User: The target is a resolvase from Bacillota, possibly just one domain of it.

Target sequence: MTTEELYELQEDGNLGYACVYKKGDNGIHTDYMFPMTAENIANFIGKNAYTADKIIMTDMCDRLICESIYGGFIMTCPNQKLCRDIIPHLAPIQQGEKEPKDFPVATREEMEALWHSEEEAVMQAEFRML

Starting minibinder: GGVDYEAVAEEVAEAYEEVKEEAAEEIEEGELDPSYSAVPKVYAQSLFNQLSREIFEREPGSEERMAAANEALLKAKSAEEVGEIVLDYLESQ

Where is the site?

Advisor: The binder's second and third helices lie against the target's strands and turn from Glu67 to Met75, and its helix from Ile87 to Gln95. The structures and outcomes described here are computed, not measured, and real binding may differ. Each round is compared with the reference, the best design so far.

User: Take valine in place of loop residue Tyr36, leucine in place of Ala38 and tryptophan in place of Gln50, both in helix 2. Tyr36 rests on target Pro88 and Pro92, Ala38 on target Ala91 and Gln95, and Gln50 grazes target Ile74 and Met75. Would binding be better or worse?

Advisor: Much worse, by prediction. No reliable pose emerges, and the three swaps' effects cannot be separated.

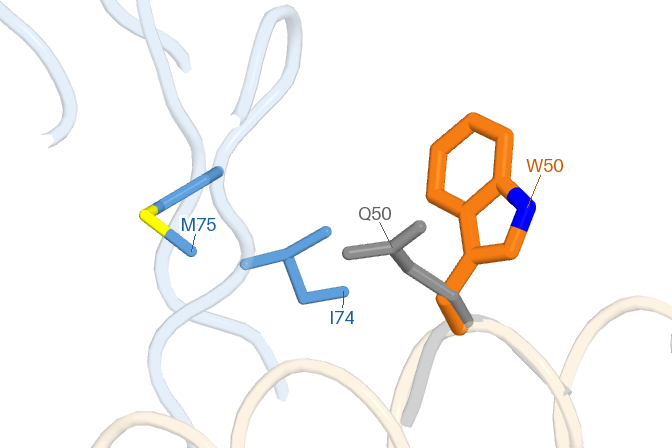
Tryptophan in place of Gln50, overlaid on the earlier pose near target Ile74 and Met75, with the old side chain gray, the new orange and target residues blue. These views use one predicted model apiece and draw its polar contacts as dashes; only those that persist from model to model count as bonds in the text.

User: Glu63, in helix 3, touches target Tyr70 and sits near the like-charged target Asp53. With tyrosine in its place, is the reference's binding retained, exceeded or missed?

Advisor: Predicted binding falls short, with no dependable pose. Removing the charge repulsion apparently isn't enough, and the contacts don't say why.

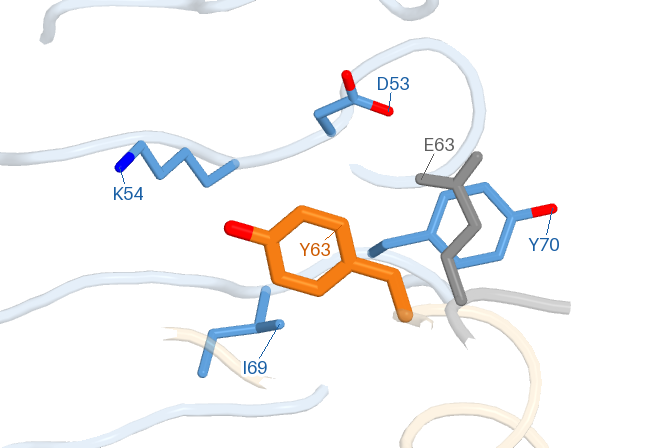
Tyrosine in place of Glu63, near target Asp53 and Tyr70.

User: How do leucine in place of Tyr36 and threonine in place of Val42 alter the interaction? Val42, in helix 2, lies against target Phe73, Ile87 and Ala91.

Advisor: The modelled interaction is greatly enhanced, making this the reference. Leu36 keeps both proline contacts. Thr42 touches target Ile87, Leu90 and Ala91 and hydrogen-bonds to target Gln94, as binder Gln45 now does too. Threonine's hydroxyl plausibly suits this polar rim, though Leu36 may share the credit.

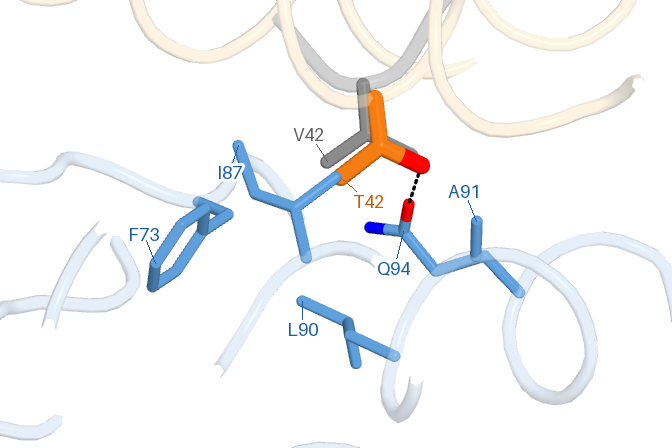
Threonine in place of Val42, among target Phe73, Ile87, Leu90, Ala91 and Gln94.

User: Would glutamate in place of Ala38, with valine in place of Ala67, help or hurt? Ala67, in helix 3, only brushes target Tyr70.

Advisor: They are expected to hurt badly. The binder sits differently, with Glu38 just grazing target Ile87 and Val67 against target Tyr70 and Ile74. A long, charged side chain may not fit alanine's place against the target helix.

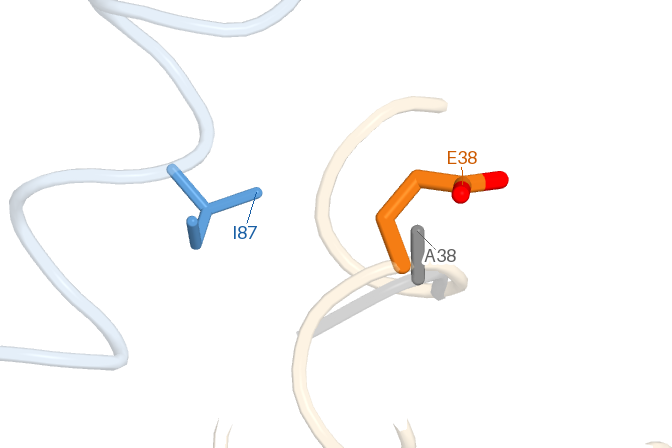
Glutamate in place of Ala38, near target Ile87.

User: Tyr43, in helix 2, contacts target Met75 and Ile87. Leu74, in helix 3, touches target Gln94, and its backbone hydrogen-bonds to target Gln95. Does binding hold with valine in place of Tyr43 and phenylalanine in place of Leu74?

Advisor: It falls far short in the prediction, which finds no convincing pose. Either swap could be responsible.

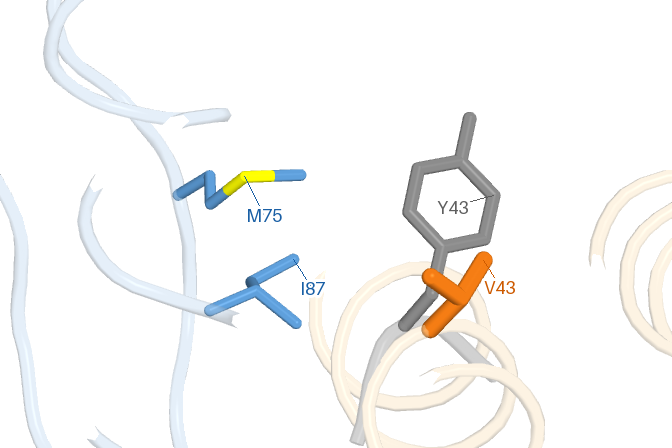
Valine in place of Tyr43, overlaid on the earlier pose near target Met75 and Ile87.

User: What does glutamine in place of Tyr43 do alone?

Advisor: The computed interaction is sharply diminished, and the pose becomes uncertain. The broad ring probably covers the target's hydrophobic Met75 and Ile87 as neither glutamine nor valine can.

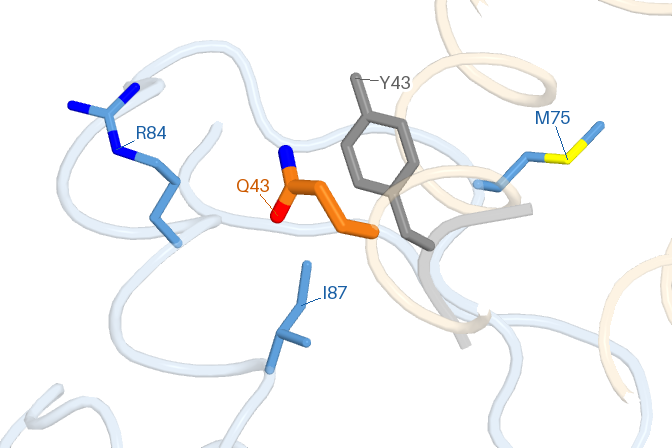
Glutamine in place of Tyr43, near target Met75, Arg84 and Ile87.

User: Gln45, in helix 2, hydrogen-bonds to target Gln94 and the target's Phe73 backbone. Asn70, in helix 3, bonds to the backbone of target Ile69 and Tyr70. Is phenylalanine in place of Gln45, with serine in place of Asn70, better or worse?

Advisor: Far worse, as modelled, with no trustworthy pose. Phenylalanine cannot make those bonds, and serine may be too short.

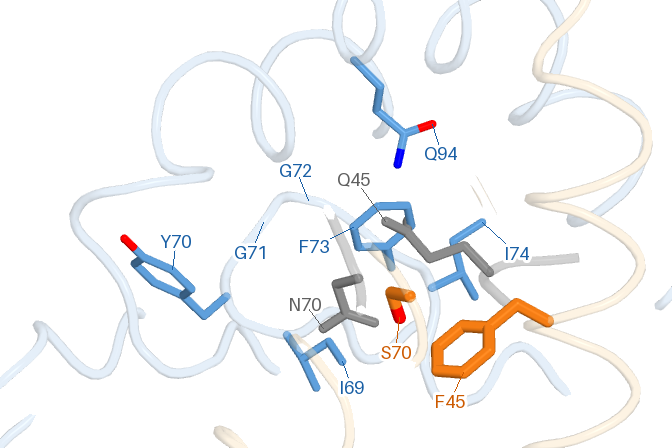
Phenylalanine in place of Gln45 and serine in place of Asn70, along target Ile69 to Ile74 and Gln94.

User: Val39, in helix 2, touches target Ile87. Do methionine in place of Val39 and histidine in place of Leu74 match the reference?

Advisor: Expected binding falls well short, without a settled pose. Both new side chains could fit poorly, but neither is tested alone.

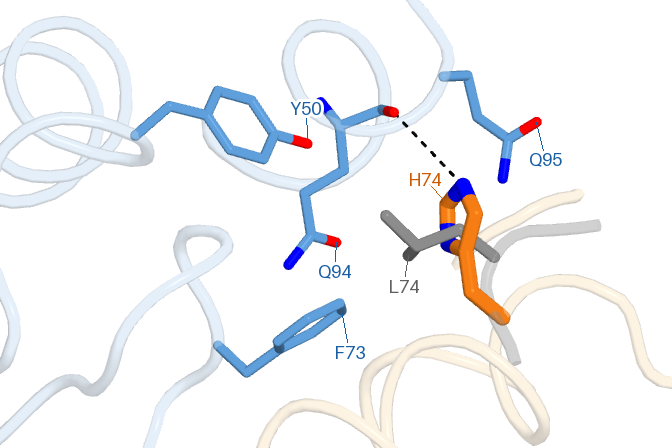
Histidine in place of Leu74, near target Tyr50, Phe73, Gln94 and Gln95.

User: Arg53, in helix 2, forms a salt bridge with target Glu67. How does tyrosine in its place change things?

Advisor: The predicted interaction is greatly diminished. Tyr53 meets target Thr76 and binder Arg58 takes over the bridge, but the binder shifts, losing contacts with target Gly72, Pro88 and Leu90. That shift may be the cost.

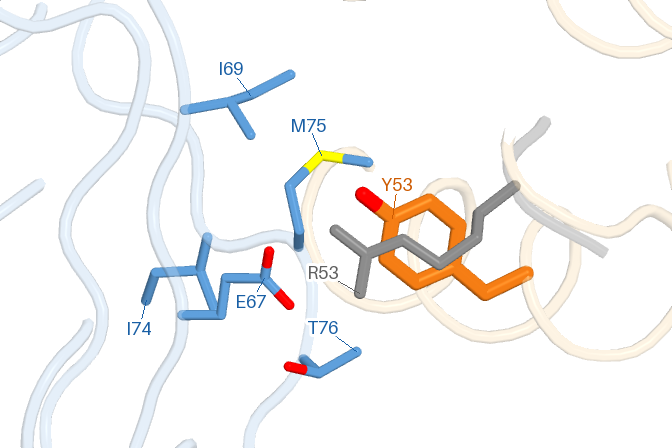
Tyrosine in place of Arg53, near target Glu67, Ile69 and Thr76.

User: Would arginine in place of Ala67, which barely reaches target Tyr70, be better or worse?

Advisor: Better, the prediction says, and it becomes the reference. Arg67 lies against target Tyr70, hydrogen-bonds to the backbone of target Tyr50 and Ala52, and forms a salt bridge with target Asp53. Binder Glu63 also pairs with target Lys23. These gains seem to outweigh placing arginine near that lysine's positive charge.

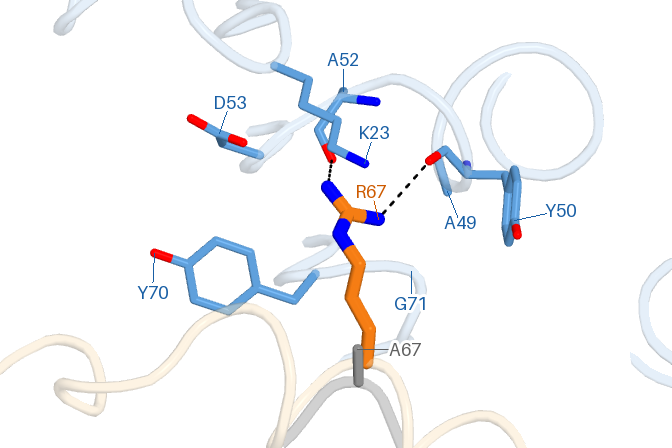
Arginine in place of Ala67, near target Lys23, Tyr50, Ala52, Asp53 and Tyr70.

User: Consider isoleucine in place of Thr42, methionine in place of Gln50 and leucine in place of Arg53. Thr42 bonds to target Gln94, Gln50 is peripheral, and Arg53 pairs with target Glu67. Is binding retained?

Advisor: Modelled binding falls short. Met50 stays peripheral and Leu53 touches target Ile69, but the salt bridge and both hydrogen bonds to target Gln94 disappear. Added hydrophobic surface apparently doesn't repay them.

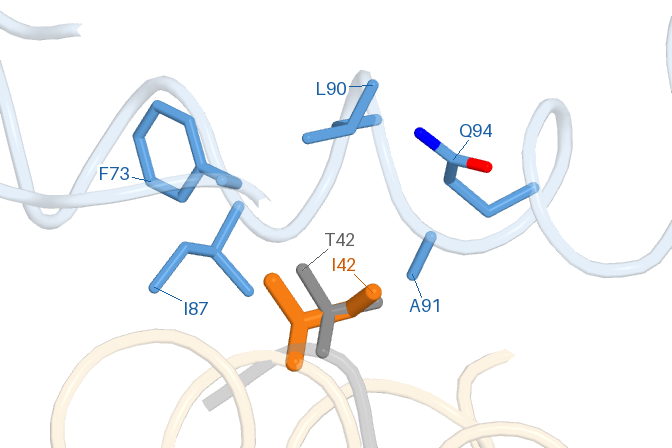
Isoleucine in place of Thr42, near target Ile87, Ala91 and Gln94.

User: Loop residue Ser35 grazes target Glu97. What does alanine in its place do?

Advisor: It leaves the computed interaction essentially unaltered, so the reference stands. Alanine makes the same glancing contact, suggesting the hydroxyl matters little.

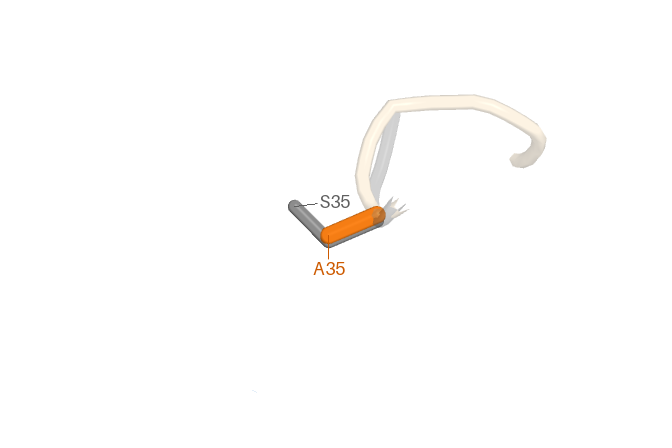
Alanine in place of Ser35, with no target residue close enough to draw.

User: Ser46, in helix 2, touches target Phe73 and hydrogen-bonds to the target's Met75 backbone. Would alanine in its place, isoleucine in place of Ala38 and threonine in place of Glu63 help or hurt?

Advisor: Predicted binding suffers heavily, and no pose is credible. The swaps remove a hydrogen bond and the bridge to target Lys23 while adding bulk at 38, so the cause is unclear.

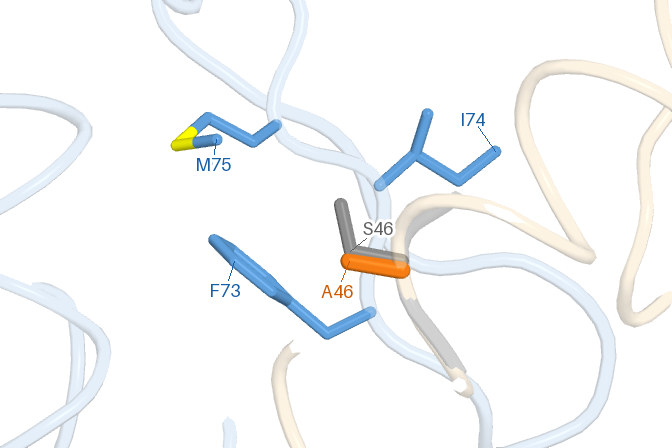
Alanine in place of Ser46, overlaid on the earlier pose beside target Phe73, Ile74 and Met75.

User: Does leucine in place of Thr42, alone, match or exceed the reference?

Advisor: It is expected to fall short. Leu42 keeps the hydrophobic contacts, but both bonds to target Gln94 go, as does binder Asn49's bond to the target's Phe73 backbone. As with isoleucine, a larger side chain without a hydroxyl seems to disturb the polar network.

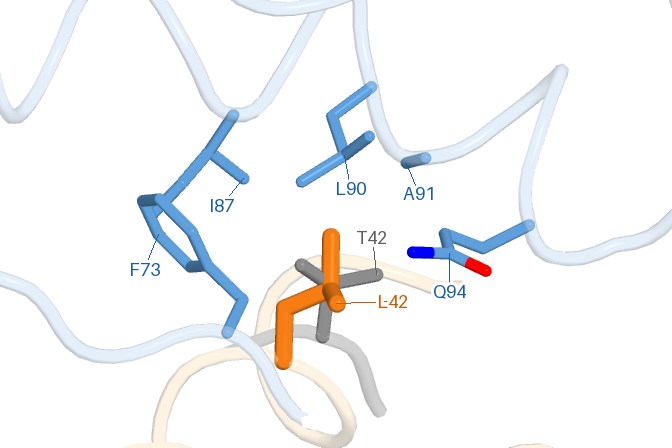
Leucine in place of Thr42, near target Ile87, Leu90, Ala91 and Gln94.

User: What about leucine in place of Gln45, tyrosine in place of Ser46 and isoleucine in place of Leu74? The old residues hold the target's Phe73 and Met75 backbone, Gln94 and Gln95.

Advisor: The modelled interaction is severely diminished, with no clear pose. Lost hydrogen bonds and crowding by tyrosine are both plausible causes.

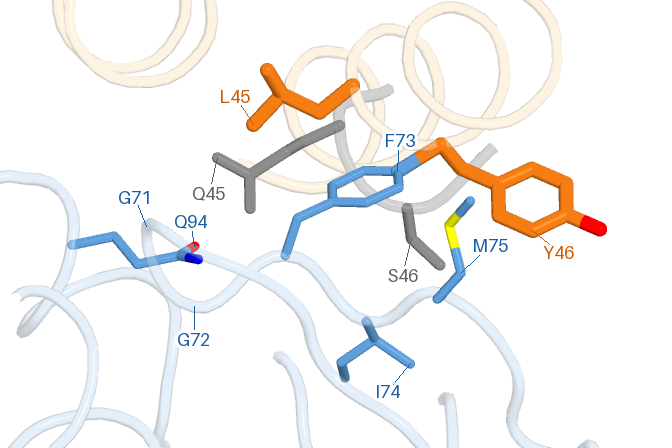
Leucine in place of Gln45 and tyrosine in place of Ser46, along target Gly71 to Met75 and Gln94.

User: Asn49, in helix 2, touches target Ile69 and Ile74 and bonds to the target's Phe73 backbone. Glu71, in helix 3, brushes target Tyr50. Is binding better or worse with asparagine in place of Gln45, tyrosine in place of Asn49 and serine in place of Glu71?

Advisor: Much worse, by prediction. Asn45 keeps its backbone bond but no longer reaches target Gln94, Tyr49 retains only target Ile74, and Ser71 has no steady contact. The amides' precise reach probably matters.

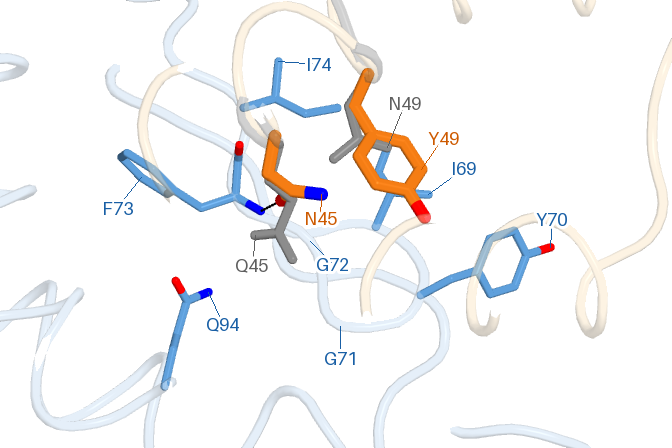
Asparagine in place of Gln45 and tyrosine in place of Asn49, along target Ile69 to Ile74 and Gln94.

User: Do serine in place of Ala38 and aspartate in place of Ser46 preserve binding at the target's helix and Met75 backbone?

Advisor: Computed binding falls far short. Ser38 loses target Ala91. Asp46 keeps the backbone bond, but binder Tyr43 loses target Met75, and binder Asn49 and Met66 lose target Ile69. A charge beside this hydrophobic patch may be unwelcome.

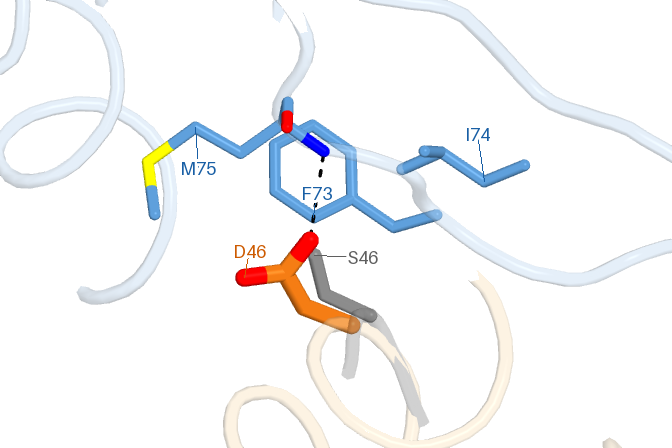
Aspartate in place of Ser46, beside target Phe73, Ile74 and Met75.

User: Take methionine in place of Ala23, leucine in place of Glu26 and tyrosine in place of Arg53. The first two, in helix 1, have no steady target contact, while Arg53 still pairs with target Glu67. How is the interaction altered?

Advisor: It is predicted to be enhanced, giving a new reference. Met23 and Leu26 stay off the interface, Tyr53 rests on target Ile69 and Ile74, and binder Arg58 takes over the salt bridge. Since tyrosine alone fares badly earlier, context seems decisive: Arg67 may steady the pose, or the helix 1 swaps may act indirectly.

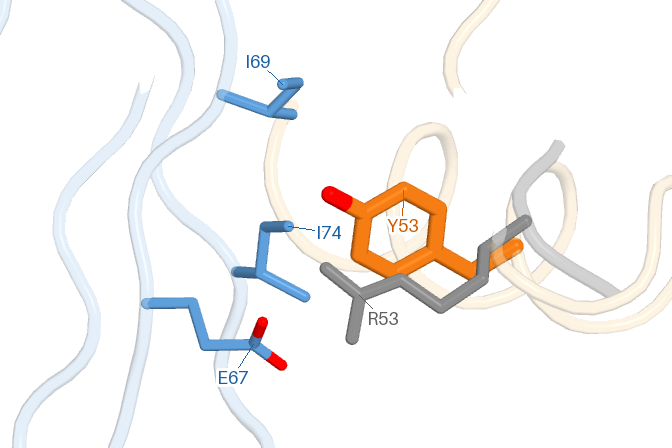
Tyrosine in place of Arg53, near target Glu67, Ile69 and Ile74.

User: Which design is best overall?

Advisor: That one, which is predicted to bind far better than the start, in a confident pose. It carries Met23, Leu26, Leu36, Thr42, Tyr53 and Arg67.

Final sequence: GGVDYEAVAEEVAEAYEEVKEEMAELIEEGELDPSLSAVPKTYAQSLFNQLSYEIFEREPGSEERMRAANEALLKAKSAEEVGEIVLDYLESQ

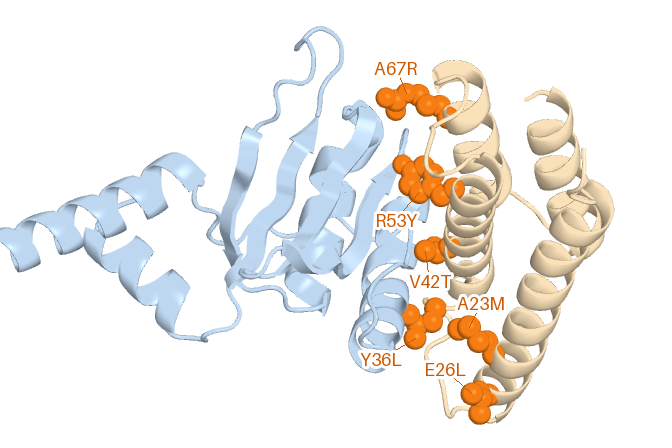
The final complex, with the target pale blue, the binder pale orange and changed side chains as orange spheres.

User: What does this target want from a binder?

Advisor: The predictions favor polar side chains of the right length along the target's exposed backbone: binder Gln45, Ser46, Asn49 and Asn70, with Thr42 joining Gln45 at target Gln94. They favor Tyr43's ring over target Met75 and Ile87, and Ala38, Leu36, Val39 and Leu74 along the target helix, though most of these positions change only in combination. Binder Arg67 suits the backbone of target Tyr50 and Ala52, Glu63 pairs with target Lys23, and an arginine at 53 or 58 meets target Glu67.

They disfavor larger hydrophobic residues at 42, losing the ring at 43, and combinations that enlarge 38 or replace the backbone-binding residues. Tyrosine at 53 is favored only alongside the other swaps.